# Shaping a minibinder against the sulfur carrier ThiS

The target is ThiS from Alphaproteobacteria, a small sulfur carrier protein of thiamine biosynthesis. Its binding site centres on the last β-strand, where hydrophobic side chains lie beside glutamates and a polar loop.

Target sequence: MPSAIWPPACRRGGSEARQGRCRRRLPHSKDSRLPLIQVNGEDRAVSSDTILGLVRELGLDVRKVAVERNLEIVPRSLHEATPLVDGDRVELVQFVGGG

Starting binder, 91 residues long: GKKKYRIILNFPSEKLMEEFREKELKYFIAFLEDSFKDKNIKIKIKTEPYYGKNLSLEIEVDVDLEEFVKILLRARSRTKYAYLLTIEFEQ

Structure prediction before any mutation:
Amino acid sequence: MPSAIWPPACRRGGSEARQGRCRRRLPHSKDSRLPLIQVNGEDRAVSSDTILGLVRELGLDVRKVAVERNLEIVPRSLHEATPLVDGDRVELVQFVGGG
Amino acid sequence: GKKKYRIILNFPSEKLMEEFREKELKYFIAFLEDSFKDKNIKIKIKTEPYYGKNLSLEIEVDVDLEEFVKILLRARSRTKYAYLLTIEFEQ
Repeated sequence: MPSAIWPPACRRGGSEARQGRCRRRLPHSKDSRLPLIQVNGEDRAVSSDTILGLVRELGLDVRKVAVERNLEIVPRSLHEATPLVDGDRVELVQFVGGG
Repeated sequence: GKKKYRIILNFPSEKLMEEFREKELKYFIAFLEDSFKDKNIKIKIKTEPYYGKNLSLEIEVDVDLEEFVKILLRARSRTKYAYLLTIEFEQ
């Protein structure tokens, strides 16, 4: 089949239809039809699966950031436990100075 | 009590910062003024020298940090511009 039907998976063992079957519960390629989150107004494919991981991926100080996920504040104590879900909208504000 | 905050919007490029300043900043400010109209909010836009991809506002308001941040996040989510909000304490 031409490649116009389904984007190639991360790995292929020929041209058969088994390209995405090997265990891929989550797509790890940048397939635009699948998980994408919006961070501070920008679409972003994230390699992290939690709010904390996202904060670190962005290079922000994990102690000095406030996060809103889907219009709900995510308390700092829950950053590590809060998963990122396809279609999430995440807004972040960082603090500098003061404590 | 009255607090003084300085917020900085960090944009991906100077062009995007200028576009936001000319087209969206008034909506951003109006949202804050409306959200905190009973809190004695006063906003000064700091037209800083050219360099950088940042826009700066000084805000005096009778709101604690937690409440202030909550509204800033909402202001962040109401615009399509990509930028990071940074809050500096001016005490």

All structures and outcomes here are computed predictions, with no affinity measurements behind them.

At the start, the binder's fourth strand pairs with the target backbone at Gln94 and Val96. On the binder's second helix, Leu65 and Val69 rest against target Phe95, Leu73 covers target Val93, and Arg76 forms a salt bridge with target Glu91. Each variant is made from, and compared with, the best design so far, called the working design. Edits always refer to binder residues.

## The pairing strand and its neighbouring helix

What does Tyr83Arg/Leu84Glu/Phe89Pro do at the ends of the fourth strand?

It is predicted to be damaging. Binder Tyr83 and Leu84 only graze the target, while Phe89 lies against target Gly98. The variant has no reliable placement, but proline lacks a backbone NH and may disturb strand pairing.

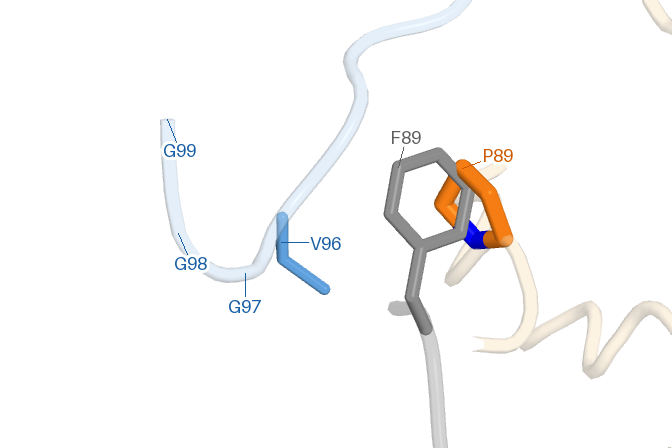
Phe89Pro near target Val96 and Gly98, with the old side chain gray, the new one orange and target residues blue. Throughout, dashed lines are the polar contacts of just the one model drawn; only those that persist from model to model count as bonds in the text.

How does Leu73Val/Leu85Ile fare?

The pair is predicted to be tolerated, with no net change, and is not kept. Binder Val73 still meets target Glu68 and Glu91 but loses Ala66 and Val93. Binder Ile85 preserves the strand contacts, and Leu84 picks up target Trp6, which may offset the loss.

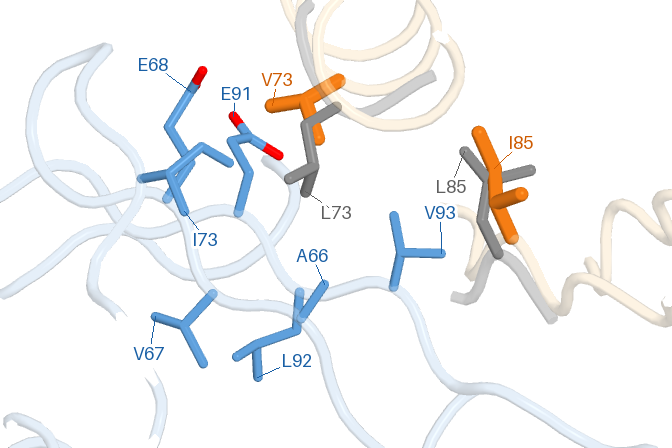
Leu73Val/Leu85Ile beside target Ala66, Glu68, Glu91 and Val93.

What about Tyr83Gln/Leu84Ala/Glu88Val?

The prediction is that these edits are damaging. Binder Glu88 originally leans on target Val96, and the other two residues brush target Asn40. Valine generally suits a strand, but without a dependable model of the new complex the cause stays open.

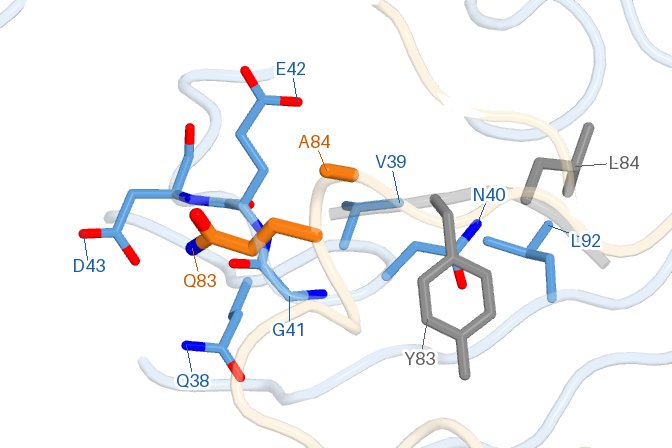
Tyr83Gln/Leu84Ala near target Asn40 and Leu92, with the variant laid onto the earlier design's pose.

What follows from Val69Met/Leu73Tyr/Arg76Leu along the helix?

This variant is predicted to be damaging, and its position on the target is uncertain. Leucine cannot reproduce binder Arg76's salt bridge to target Glu91 or its hydrogen bond to the Asn40 backbone. The larger side chains at binder positions 69 and 73 might also crowd target Phe95 and Val93.

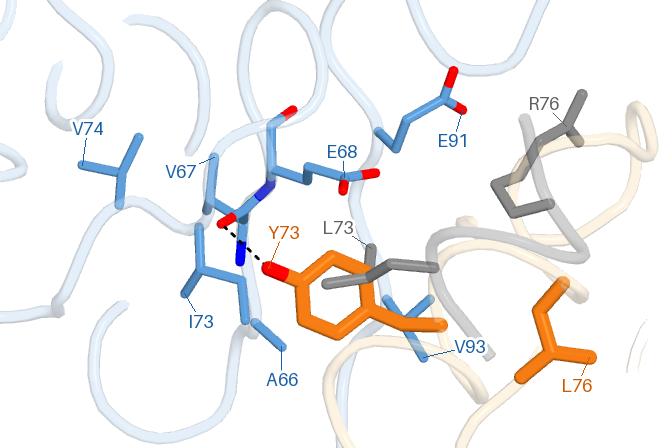
Leu73Tyr/Arg76Leu beside target Glu68, Glu91 and Val93.

## Around the target's Asn40 loop

How does the design respond to Phe11Met/Leu84Glu?

A damaging effect is predicted. Binder Phe11, in a loop, has no steady target contact, and Leu84 only skims target Asn40, Leu92 and Gln94. These light contacts do not explain the result, and no trustworthy new pose emerges.

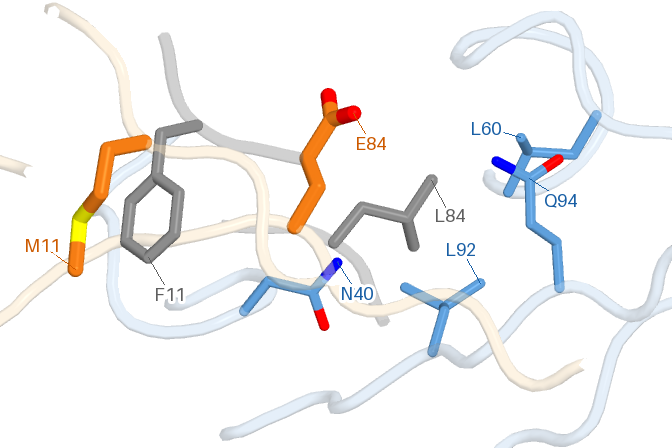
Phe11Met/Leu84Glu with target Asn40, Leu60, Leu92 and Gln94.

What comes of Asn10Thr/Tyr83Arg?

It is predicted to be strongly advantageous and becomes the working design. Where binder Tyr83 hardly reaches target Asn40, Arg83 hydrogen-bonds to it through its own backbone. Binder position 10, in the first strand, makes no steady contact before or after. The loop leading into the pairing strand may sit better, though neither edit can take sole credit.

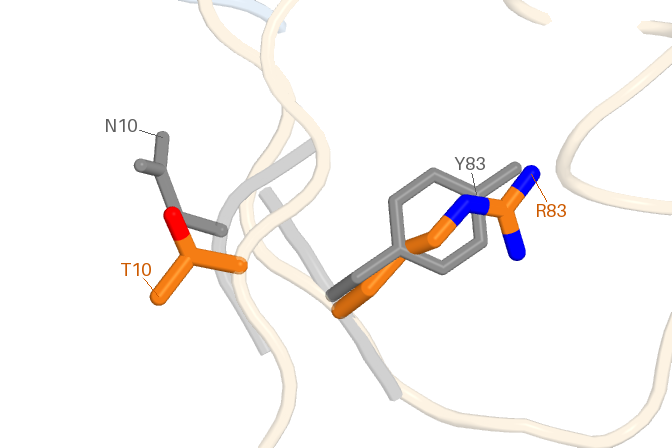
Asn10Thr/Tyr83Arg, with no target residue close enough to be drawn.

## The helix face

What happens with Val69Ala/Leu73Gly?

The pair is predicted to be severely damaging. Binder Ala69 still touches target Phe95, but Gly73 gives up most of leucine's packing against target Glu91, Leu92 and Val93. Binder Leu85 loses target Val93 too. The smaller residues probably leave a hollow, and glycine may also loosen the helix.

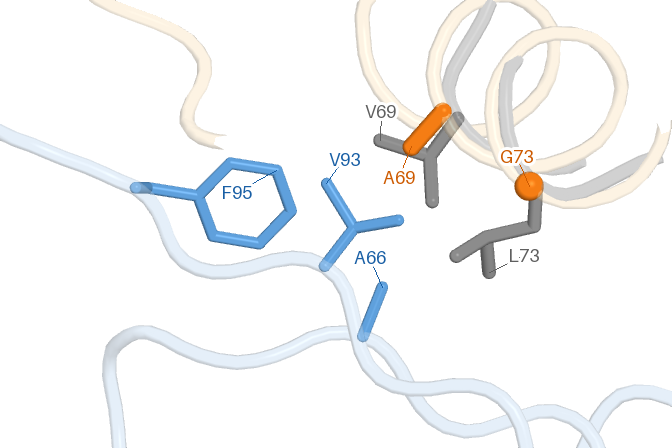
Val69Ala/Leu73Gly near target Ala66, Val93 and Phe95, with the old binder laid onto the new pose.

And with Leu65Ile/Val69Ala?

These edits are also predicted to be highly damaging. Both original side chains press on target Phe95, and the variant cannot be placed with confidence. Alanine's short reach and isoleucine's branching near the backbone may spoil the fit around that ring.

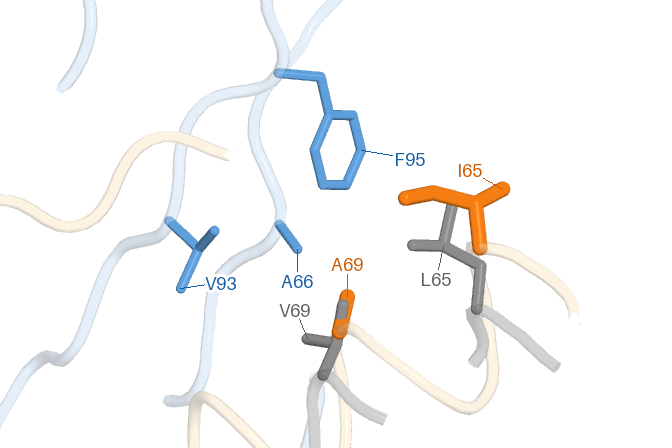
Leu65Ile/Val69Ala beside target Ala66, Val93 and Phe95.

What is the effect of Leu73Met/Ser77Arg/Leu84Glu?

The variant is predicted to be advantageous, and all three edits are carried forward. Binder Met73 keeps target Glu91 and Val93, leaves Leu92, and spreads across Ala66, Val67, Glu68 and Ile73. Binder Arg77 replaces a marginal serine contact with a salt bridge to target Glu68 and packing against Leu71 and Glu91. Binder Glu84 meets target Trp6 and hydrogen-bonds to Gln94, which leucine only grazes, while binder Val69 gains target Val93.

Flexible methionine plausibly moulds to this surface as arginine complements its acidic edge. Leu84Glu also appears in two earlier damaging variants, so its own worth is unclear.

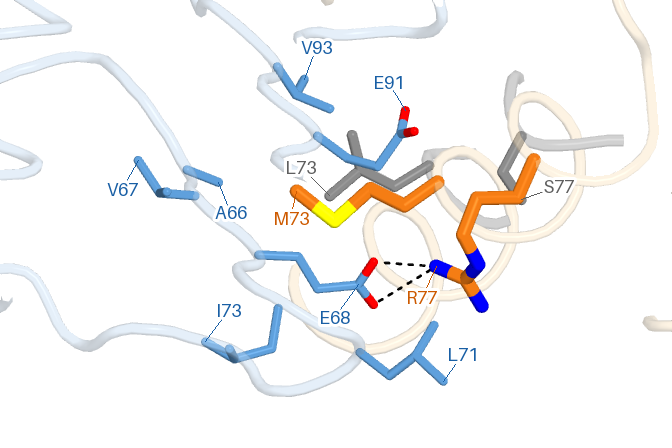
Leu73Met/Ser77Arg among target Ala66, Glu68, Leu71, Glu91 and Val93.

## The polar edge and the Val93–Phe95 patch

Where does Arg76Met/Arg83Asn/Glu84Met lead?

The predicted effect is very damaging. Binder Met76 still touches target Asn40 but loses arginine's hydrogen bond there and its salt bridge to target Glu91. Binder Asn83 retains only part of the bonding to target Asn40, and Met84 trades the hydrogen bond with target Gln94 for packing on it and Leu60. Binder Arg77 also ends up near the like-charged target Arg89, while Val69 and Lys70 lose packing. Weakened polar anchoring is a likely cause.

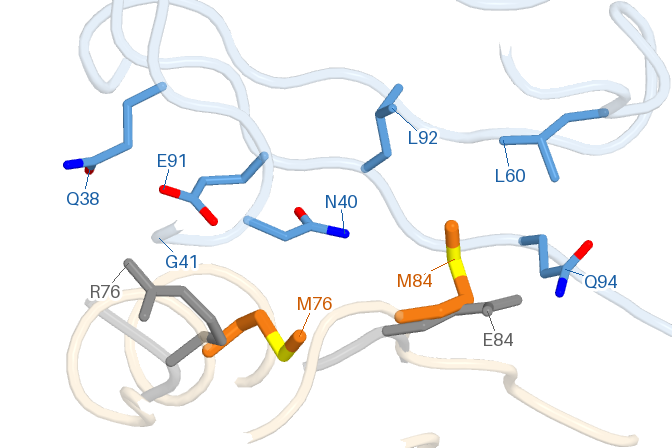
Arg76Met/Glu84Met near target Asn40, Leu60, Glu91 and Gln94.

How does the strand take Ile87Met/Phe89Tyr?

This pair is predicted to be damaging. Binder Met87 keeps isoleucine's contacts, and Tyr89 stays against target Phe95 but loses the backbone hydrogen bond to Val96. The strand's end may be less secure, despite a new salt bridge elsewhere between binder Arg83 and target Glu42.

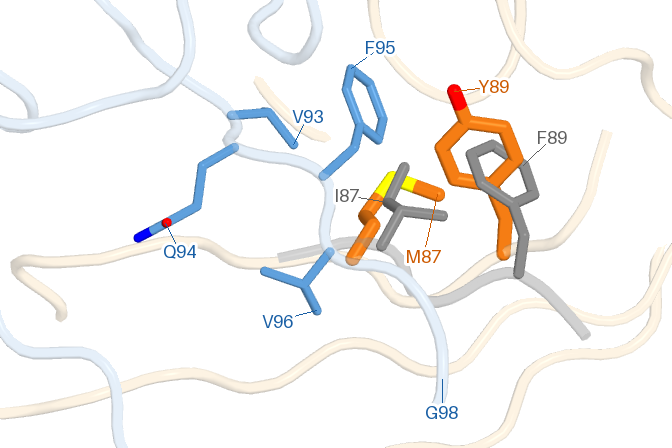
Ile87Met/Phe89Tyr along target Val93, Gln94, Phe95 and Val96.

What does Met73Arg/Leu85Asn/Ile87Leu do?

It is predicted to be severely damaging, leaving no credible bound arrangement. All three original residues pack against target Val93. Bringing a charge and a polar amide into that hydrophobic cluster is probably costly, although the leucine's share cannot be separated.

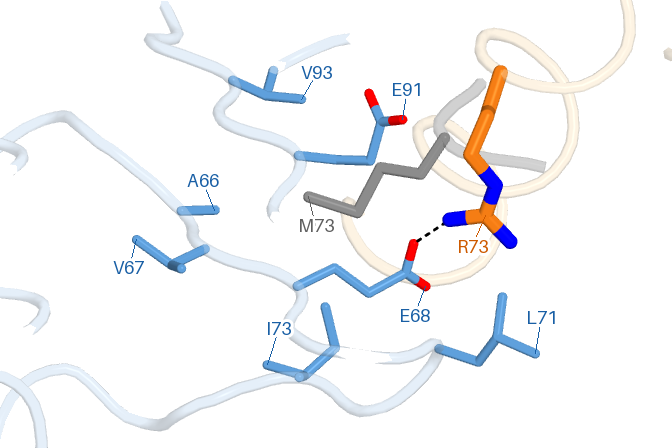
Met73Arg beside target Ala66, Glu68, Glu91 and Val93.

What about Ser13Leu/Leu65Phe?

A strongly damaging outcome is predicted. Binder Ser13 sits in a loop without steady target contact, whereas Leu65 abuts target Phe95. The new pose is unresolved, but a rigid ring may not fit leucine's space, and the loop edit could affect the binder's fold.

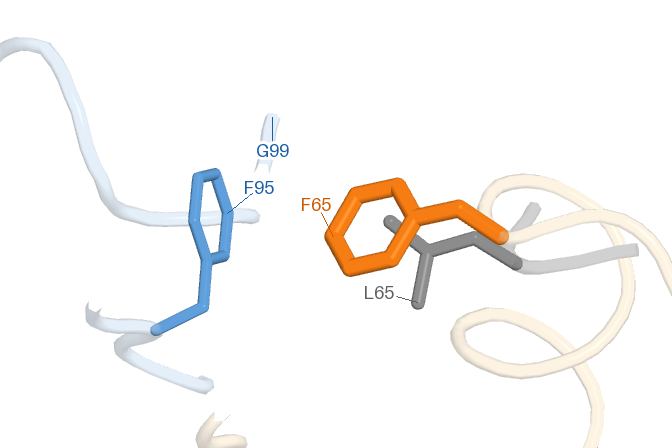
Leu65Phe near target Phe95 and Gly99.

How does Pro12Leu/Arg76Asn/Phe89Met fare?

The variant is predicted to be highly damaging. Binder Leu12 loses proline's contact with target Ile5. Short, neutral Asn76 scarcely reaches target Glu91 and no longer holds Asn40. Binder Met89 keeps the backbone bond to target Val96 but leaves Phe95, and binder Thr86 loses its hydrogen bond to target Gln94. Any of these losses could contribute.

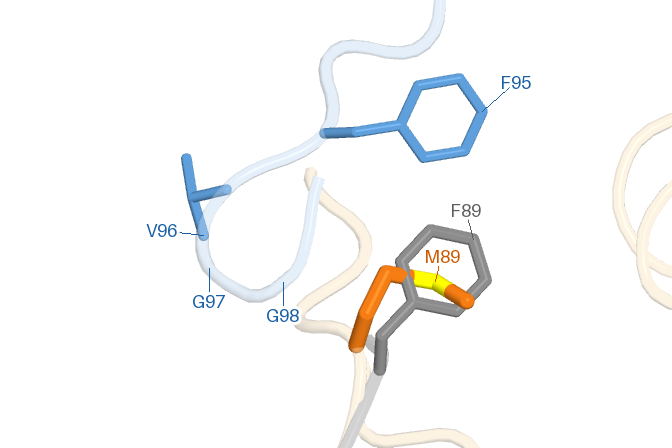
Phe89Met beside target Phe95, Val96 and Gly98.

## The strand and the periphery

What results from Tyr51Glu/Glu66Leu/Leu85Val?

These edits are predicted to be advantageous and join the working design. Binder Leu66 rests on target Ile73, where glutamate has no steady contact, plausibly extending the helix's hydrophobic footprint. Binder Val85, a good strand former, preserves packing on target Val93 and backbone pairing with Gln94. Binder loop position 51 stays out of contact. No edit's contribution is isolated.

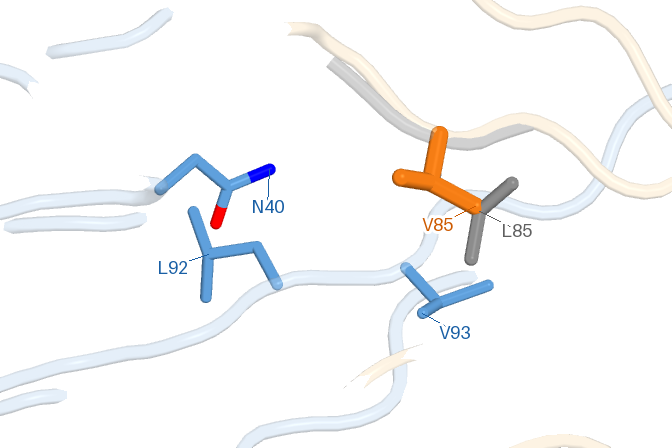
Leu85Val near target Asn40, Leu92 and Val93.

What is the effect of Lys37Arg/Phe89Pro?

The pair is predicted to be very damaging. Binder loop position 37 has no steady contact either way. Pro89 loses the packing on target Phe95 and the backbone bond to Val96, which makes it the likelier cause. Binder Pro12, Arg76 and Ala82 also lose packing on target Ile5, Glu91 and Gly41 respectively, although binder Arg83 gains target Glu42.

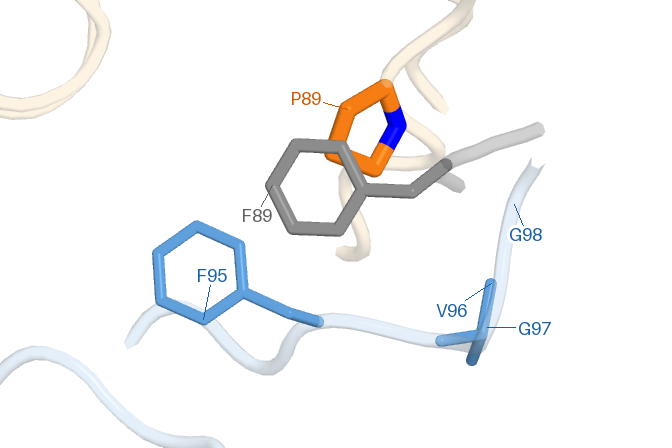
Phe89Pro beside target Phe95, Val96, Gly97 and Gly98.

What happens with Tyr50Glu/Ser56Thr/Glu58Ala, in the third strand and its preceding loop?

The variant is predicted to be damaging and is not kept. None of these positions steadily touches the target before or after, so direct contacts offer no explanation. Binder Pro12, Arg76 and Ala82 lose the same packing as in the previous variant, perhaps through an indirect shift.

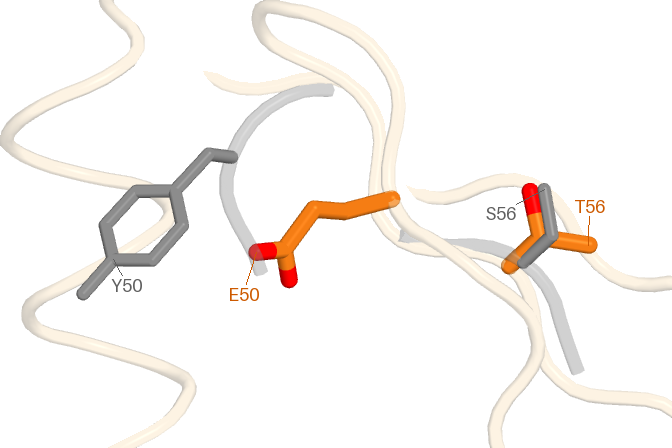
Tyr50Glu/Ser56Thr, with the old binder laid onto the new pose and no target residue near enough to be drawn.

## The whole interface

The best design combines Asn10Thr/Tyr83Arg, Leu73Met/Ser77Arg/Leu84Glu and Tyr51Glu/Glu66Leu/Leu85Val. It is predicted to be far better than the start, with a confidently modelled interface.

Final sequence: GKKKYRIILTFPSEKLMEEFREKELKYFIAFLEDSFKDKNIKIKIKTEPYEGKNLSLEIEVDVDLLEFVKILMRARRRTKYAREVTIEFEQ

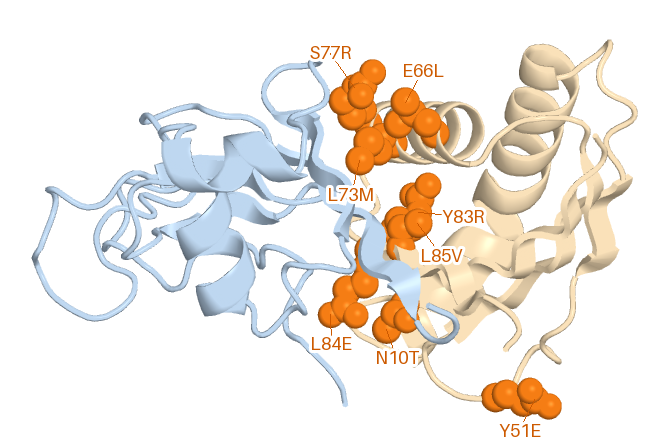
The final complex, with the target pale blue, the binder pale orange and side chains that differ from the start as orange spheres.

The predictions favor a binder strand paired with target Gln94 and Val96, with hydrophobic side chains covering Val93 and Phe95. On the binder, that means valine, leucine or isoleucine at 85, isoleucine at 87 and phenylalanine at 89. The helix completes this cover with Leu65, Val69 and a long, flexible Met73, while Leu66 reaches target Ile73. At the polar edge, the predictions favor arginines at binder positions 76 and 77, facing target Glu91 and Glu68, and a backbone at 83 that bonds to target Asn40.

Most of the warnings come from combined edits, so they are tentative for any single residue. The predictions disfavor replacing binder Arg76 with a neutral residue, replacing Phe89 (notably with proline), shrinking 69 and 73 to alanine and glycine, reshaping Leu65, and putting charged or polar groups over target Val93.